Fitting a nanobody to a bacterial PLAT domain protein

A phenylalanine lies on a beta strand of our target, a bacterial PLAT domain-containing protein, offering its flat, oily ring to a partner. The site around it includes two tyrosines and several valines, leucines and isoleucines, with more polar residues in the loops. The binder is a nanobody, and a script chooses replacements to try on the working design, meaning the best version so far. All structures and outcomes here come from computation, not experiment.

The target sequence: MSKPNLLTKGVAQAGHMEWSDVSFTIGAEAANVINVAIQLKNGVGGNRSERTAVFAYLSDDANGDSIAGTAPDGNVAIGTDGVLIPVVADKAFYLISESDGDIDLDIGLTTGADTWYLVVVLPNGDLKVSGAITFAA

The starting nanobody: EVQLVESGGGLVQPGRSLTLSCAASGFTDPINFMGWYRQAPGKQRELVAAIPFGHKLYADSVKGRFTISRDNAKNSIYLQMNSLRPEDTALYYCAALGSRTFPFYWGQGTQVTVSS

Backbone model:
Amino acid sequence: MSKPNLLTKGVAQAGHMEWSDVSFTIGAEAANVINVAIQLKNGVGGNRSERTAVFAYLSDDANGDSIAGTAPDGNVAIGTDGVLIPVVADKAFYLISESDGDIDLDIGLTTGADTWYLVVVLPNGDLKVSGAITFAA
Amino acid sequence: EVQLVESGGGLVQPGRSLTLSCAASGFTDPINFMGWYRQAPGKQRELVAAIPFGHKLYADSVKGRFTISRDNAKNSIYLQMNSLRPEDTALYYCAALGSRTFPFYWGQGTQVTVSS
């Protein structure tokens, strides 16, 4: 346990100081699917080293202010790593990472073009918002 | 035994306000998710508001009019519903998911009717 400088300010409950960021990797669209990889980070910029639960949802807005109005019609599922527990079908989920902090989602859109942002709510309440997840028509 | 008990529903005129409450009991693990859903006749159940890890999340149709809050000491959430409209008429359910608990737990619901 140690803490990068961004979390050194006086926060009680040092457990939350293990959370510094989330790294998103947005794949190319292939066969109507975009894979979004989520790497949970520890407080020193490395990968988390235990299975970890986070909340996530798709948003229409880059700030993540509300849940998406329309879900992707090709659904949202685990690609390779992690566990997904639906809270709102294809829009909001409880996610559990692998022991190295990895989760990846396959997001499908079979009709039309659209854009979503993936929002991860960390256990300390912080939001991390992905770049645009854009499906071309 | 896990229980979610809603209260605060009723009949109100359009433009008025109402506060719903939900108390959770019987969870042995921390509650990772609590939220309000509603179901109008002939429609699918939909999320209205949730407060995962203290982050307030709203459906677009209620944003700016409804406010969710949580009292962790009481394991309770509240929904302040302002500027109520006839389309807000529905059975409102409290839902919760614990850190180890599957499936979702649901309350019995409290009816909100907005009518002249």

Numbering runs sequentially along each chain and follows no antibody scheme. The target's phenylalanine is Phe55, and it meets four binder residues: Phe33 in the first binding loop, CDR1, and Pro52, Phe53 and Leu57 in CDR2. The third loop, CDR3, reaches target Ile85, Val87 and Tyr94.

The first step is Pro52Leu + His55Ala. Once these are introduced, the predicted interaction weakens sharply. In the starting design, Pro52 rests on target Phe55, while binder His55 hydrogen bonds to target Tyr57 and lies against it, Val121 and Leu127. The variant cannot be placed reliably on the target. Alanine cannot make that hydrogen bond and leucine may crowd the loop, but either could be responsible.

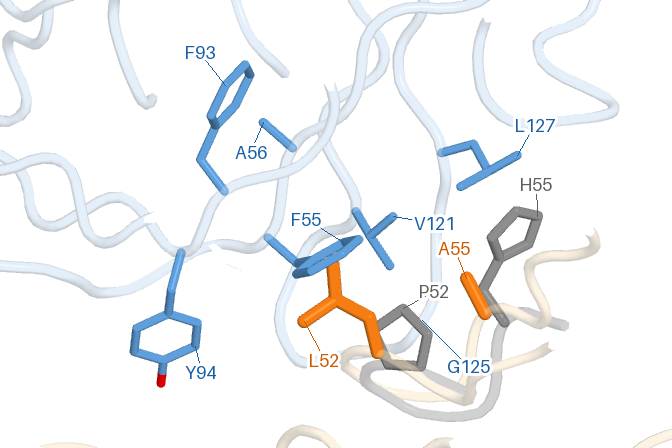
Pro52Leu + His55Ala laid onto the earlier pose, with old side chains gray, new ones orange and target residues, including Phe55, Val121 and Leu127, blue. Throughout, dashed lines are the polar contacts of just the one model drawn; the description keeps to bonds found in a majority of the models.

Next comes Phe53Tyr, and the verdict on predicted affinity is a steep drop. Binder Phe53 sits in a nonpolar patch formed by target Val54, Phe55, Val121, Leu122 and Pro123. Tyrosine adds only a hydroxyl, yet no convincing bound arrangement emerges in this background, so there are no new contacts to tell us why.

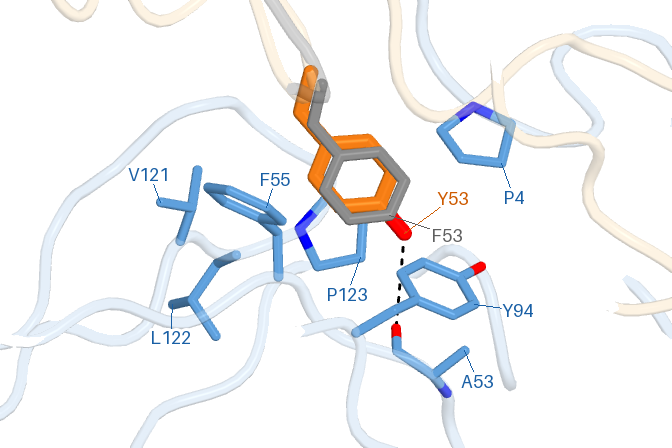
Phe53Tyr beside target Phe55, Val121, Leu122 and Pro123.

With Pro52Ile on the binder, modelled binding is down against the working design. Isoleucine still touches target Phe55, but binder Leu57 loses that ring and binder Asn32 stops packing against target Tyr94. Proline is compact and restrains the backbone, so a bulkier, branched residue may unsettle its neighbours.

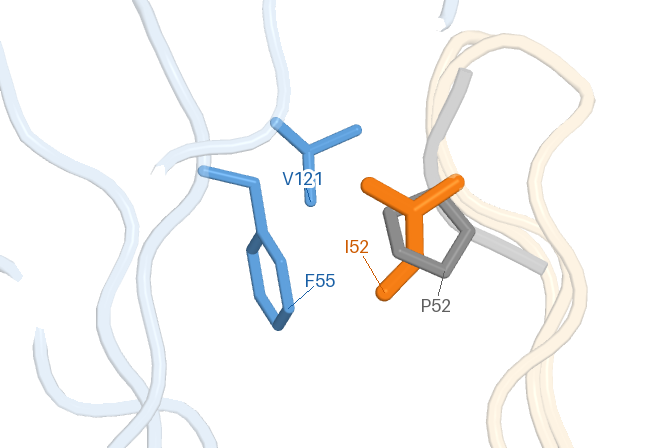
Pro52Ile with target Phe55 and Val121.

Once Phe53Tyr + Phe102Arg is introduced, the computed interaction becomes much weaker. Binder Phe102 ordinarily leans on target Ile85, an unpromising partner for a charged group, and the variant has no dependable pose. Since Phe53Tyr alone does the same, we learn little about the arginine.

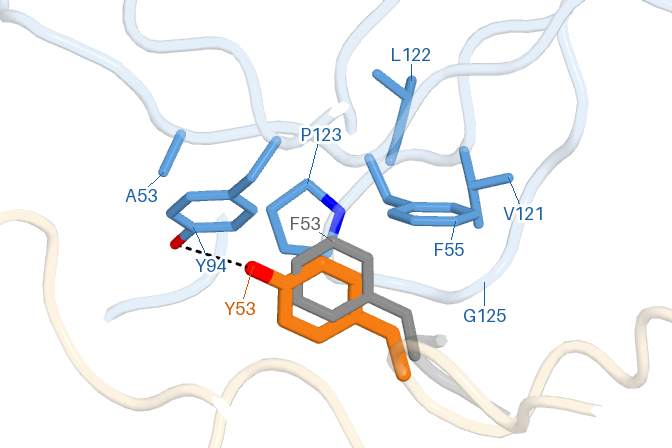
Phe53Tyr among target Ala53, Phe55, Tyr94 and Pro123.

For Phe33Ile + Phe102Trp, expected affinity comes back lower. Binder residue 33 keeps target Phe55 but trades Val87 for Tyr94. The tryptophan finds no lasting contact, whereas Phe102 has target Ile85. A larger ring does not automatically cover more of the target.

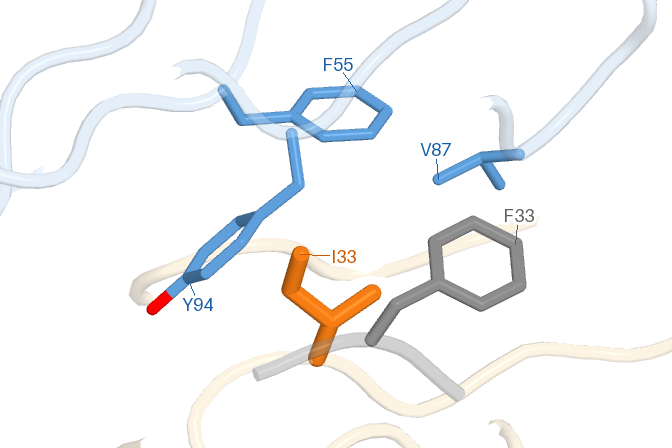
Phe33Ile with target Phe55, Val87 and Tyr94.

Putting Phe33Thr + Tyr58Trp on the binder sends predicted binding far below the working design. Phe33 spans target Phe55 and Val87, while Tyr58 only grazes target Ser66 and Ile67. A small, polar threonine probably covers less of that nonpolar surface, but the variant's placement is too uncertain to check, and the tryptophan may contribute.

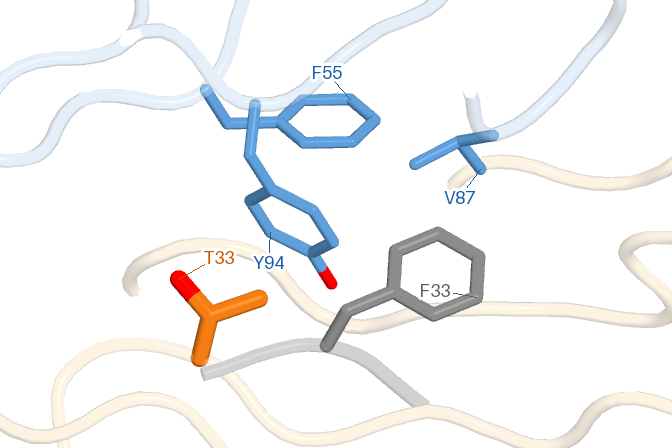
Phe33Thr near target Phe55, Val87 and Tyr94.

Once Pro52Asp + Phe53Trp goes in, the modelled interaction weakens greatly. Both original residues touch target Phe55, and without them no trustworthy pose is found. Burying a charge beside a nonpolar ring is usually costly, and tryptophan may be too large for the patch, though this step cannot separate the two.

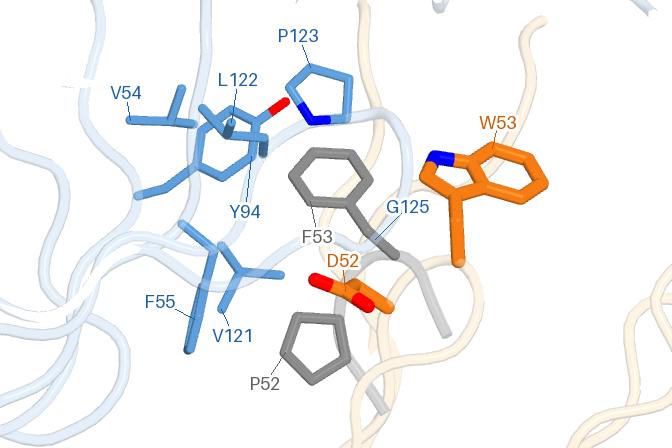
Pro52Asp + Phe53Trp laid onto the earlier pose, near target Val54, Phe55, Val121 and Pro123.

Phe33Ile is now tried alone, and predicted affinity registers a fall. As before, isoleucine touches target Phe55 and Tyr94 and gives up Val87. This replacement is therefore unfavorable even without Phe102Trp, which suggests that the position needs the breadth of an aromatic ring as well as its oiliness.

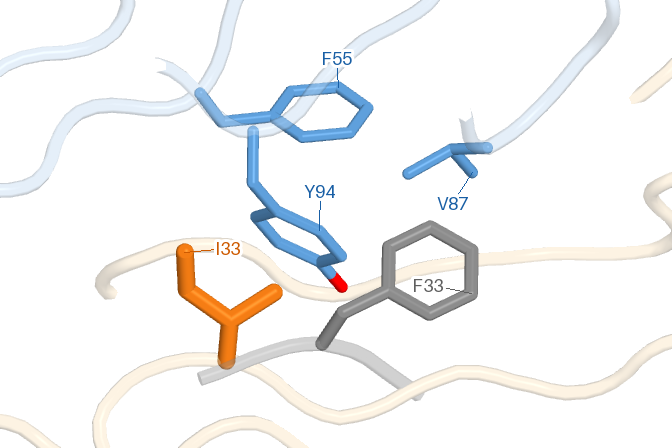
Phe33Ile against target Phe55, Val87 and Tyr94.

With Leu97Ile on the binder, computed binding is about level with the working design. Isoleucine keeps leucine's contact with target Tyr94 and adds Ile85. The pose shifts, and binder Phe102 reaches target Ile96. These extra contacts bring no clear advantage, so Leu97 stays.

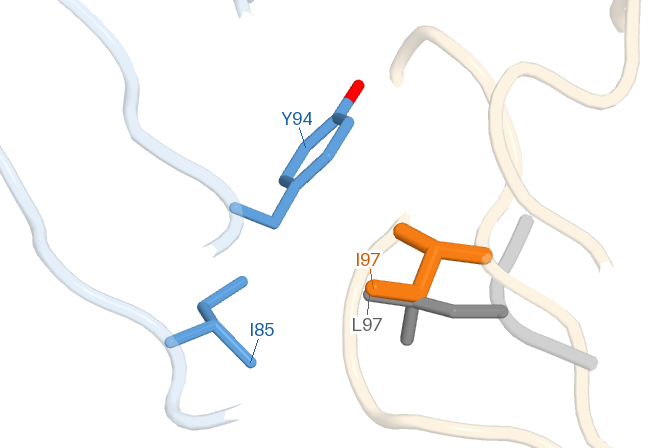
Leu97Ile with target Ile85 and Tyr94.

Once Pro52Phe + Leu97Arg is introduced, the predicted interaction is far weaker. A large ring replaces the proline against target Phe55, and a charge replaces the leucine against target Tyr94. There is no reliable structure to inspect, although crowding at binder position 52 would agree with the Pro52Ile result.

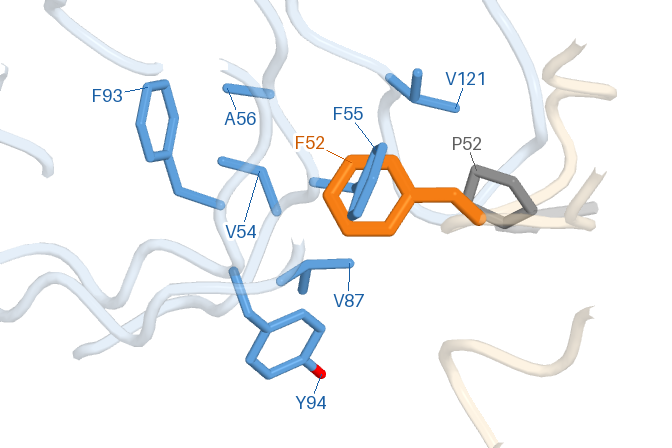
Pro52Phe laid onto the earlier pose, among target Val54, Phe55, Tyr94 and Val121.

For Phe53Tyr + Phe102Leu, the reading on expected affinity is sharply down. Leucine could in principle preserve the nonpolar contact with target Ile85, but the binder again fails to settle convincingly. Any effect of the leucine is masked by Phe53Tyr, and the working design is still the starting sequence.

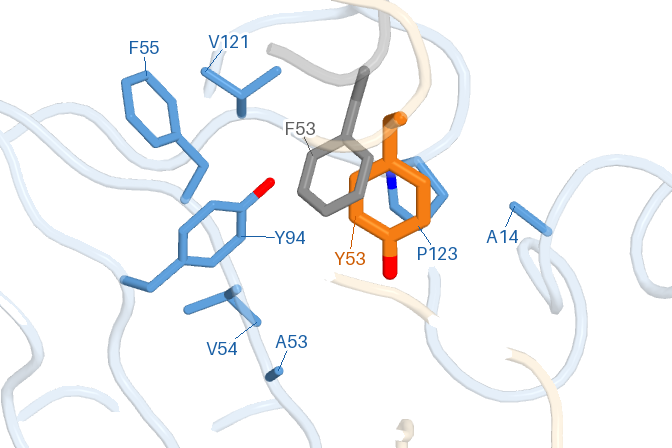
Phe53Tyr near target Val54, Phe55, Val121 and Pro123.

With Pro103Glu on the binder, predicted binding is up, and this becomes the working design. Neither proline nor glutamate holds a steady contact with the target from this CDR3 position. Neighbouring Phe102 gains target Ile96, but it also does so with Leu97Ile, to no benefit. Removing proline may let the loop sit more comfortably, though the contacts do not establish a cause.

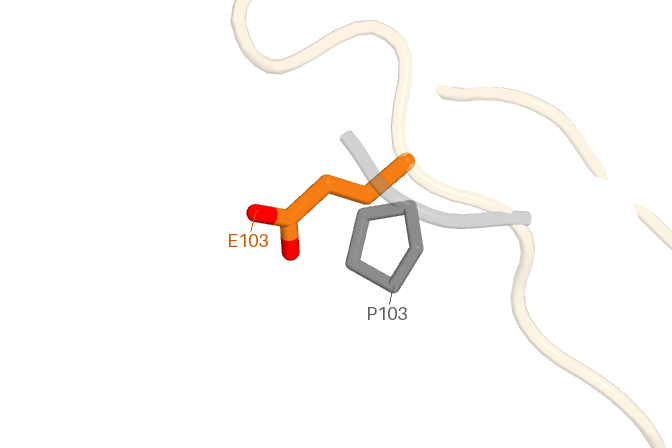
Pro103Glu, with no target residue close enough to be drawn.

Once Phe53Tyr + Arg100Leu is added, the modelled interaction strengthens, and both replacements are kept. In the design carrying Glu103, Phe53 touches target Tyr94 as well as its original patch, and tyrosine retains all of this except Val54. Binder residue 100 has no lasting contact before or after.

The same tyrosine that fares so poorly in the starting sequence is thus part of an improvement. Glu103, Leu100 or both may make the difference, and the contacts do not explain how. Nor can we tell whether the tyrosine helps or is merely tolerated.

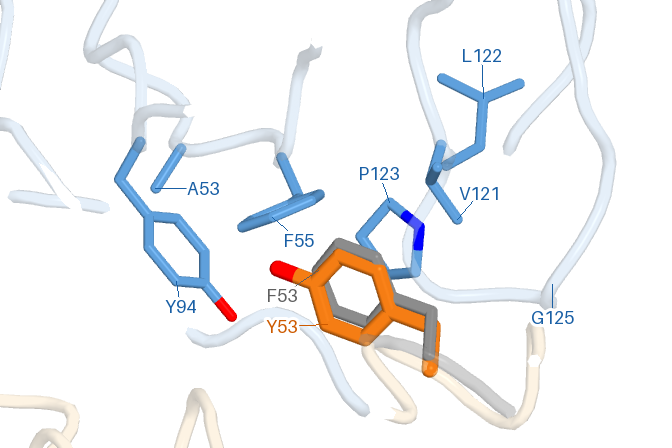
Phe53Tyr with the old binder laid onto the new pose, beside target Phe55, Tyr94, Val121 and Pro123.

For Asn32Asp + Leu100Tyr, predicted affinity comes back essentially flat, and neither is adopted. Binder Asn32 lies against target Tyr94 and hydrogen bonds to it through its own backbone, whereas aspartate only brushes it. Position 100 still has no steady partner. Either the Asn32 contact matters little or the two replacements offset each other.

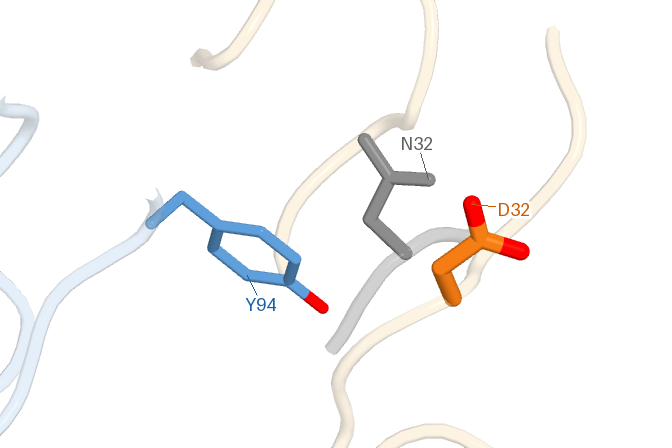
Asn32Asp beside target Tyr94.

With Phe33Tyr + Phe104Arg on the binder, computed binding rises above the working design, and both are carried forward. Tyr33 keeps the ring's contacts with target Phe55, Val87 and Tyr94. Arg104 lies against target Val87, as the phenylalanine does, and adds a hydrogen bond to its backbone, a double role that suits arginine's long stem and polar tip.

Elsewhere, binder Leu47 gains target Ile67, and binder Lys63 forms a salt bridge with target Asp65. In exchange, binder Tyr37 loses its hydrogen bond to the target's Val87 backbone, and binder Asn32 and Leu57 stop packing against target Tyr94 and Phe55, respectively. The net gain cannot be assigned to either replacement alone.

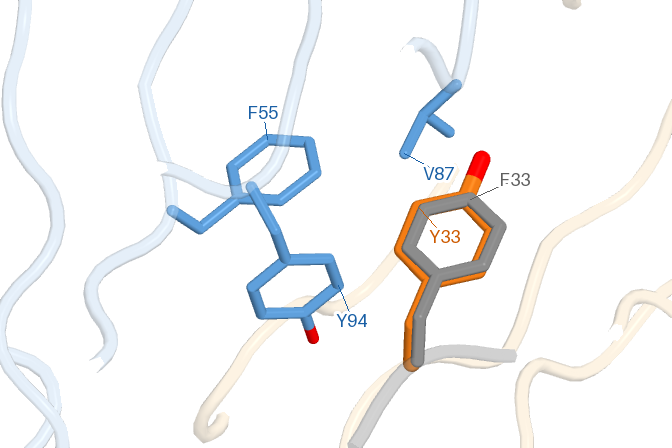
Phe33Tyr with target Phe55, Val87 and Tyr94.

The best design overall carries Phe33Tyr + Phe53Tyr + Arg100Leu + Pro103Glu + Phe104Arg. It is predicted to bind far better than the start, and its interface is modelled with confidence.

The final sequence: EVQLVESGGGLVQPGRSLTLSCAASGFTDPINYMGWYRQAPGKQRELVAAIPYGHKLYADSVKGRFTISRDNAKNSIYLQMNSLRPEDTALYYCAALGSLTFERYWGQGTQVTVSS

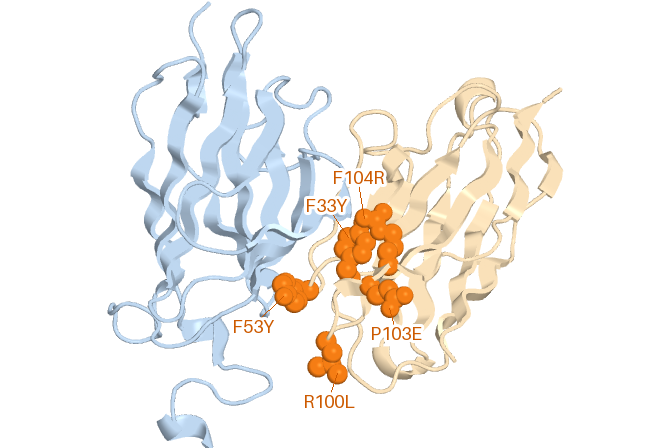
The whole final complex, with the target pale blue, the binder pale orange and side chains that differ from the start as orange spheres.

Against this target, the predictions favor aromatic cover for Phe55 and its nonpolar neighbours. Binder position 33 does better with a ring that reaches target Val87 than with isoleucine. Position 53 fills the patch around target Val121 and Pro123 with phenylalanine or, in a suitable background, tyrosine, which in the final model also hydrogen bonds to the backbone of target Ala53. Alongside them, the favored designs keep the compact Pro52, His55 bonded to target Tyr57, and nonpolar residues at 97 and 102 facing target Tyr94 and Ile85.

Around that core, the best model places polar groups where they have partners: binder Arg104 at the target's Val87 backbone, binder Lys63 at target Asp65 and binder Asp60 at target Ser66. Glutamate is preferred to proline at binder position 103, even without a direct contact. The predictions discourage extra bulk at 52 and losing the ring at 33 and, on the weaker evidence of paired replacements, charges at 52 or 97. They also favor revisiting a rejected replacement once the binder around it has changed.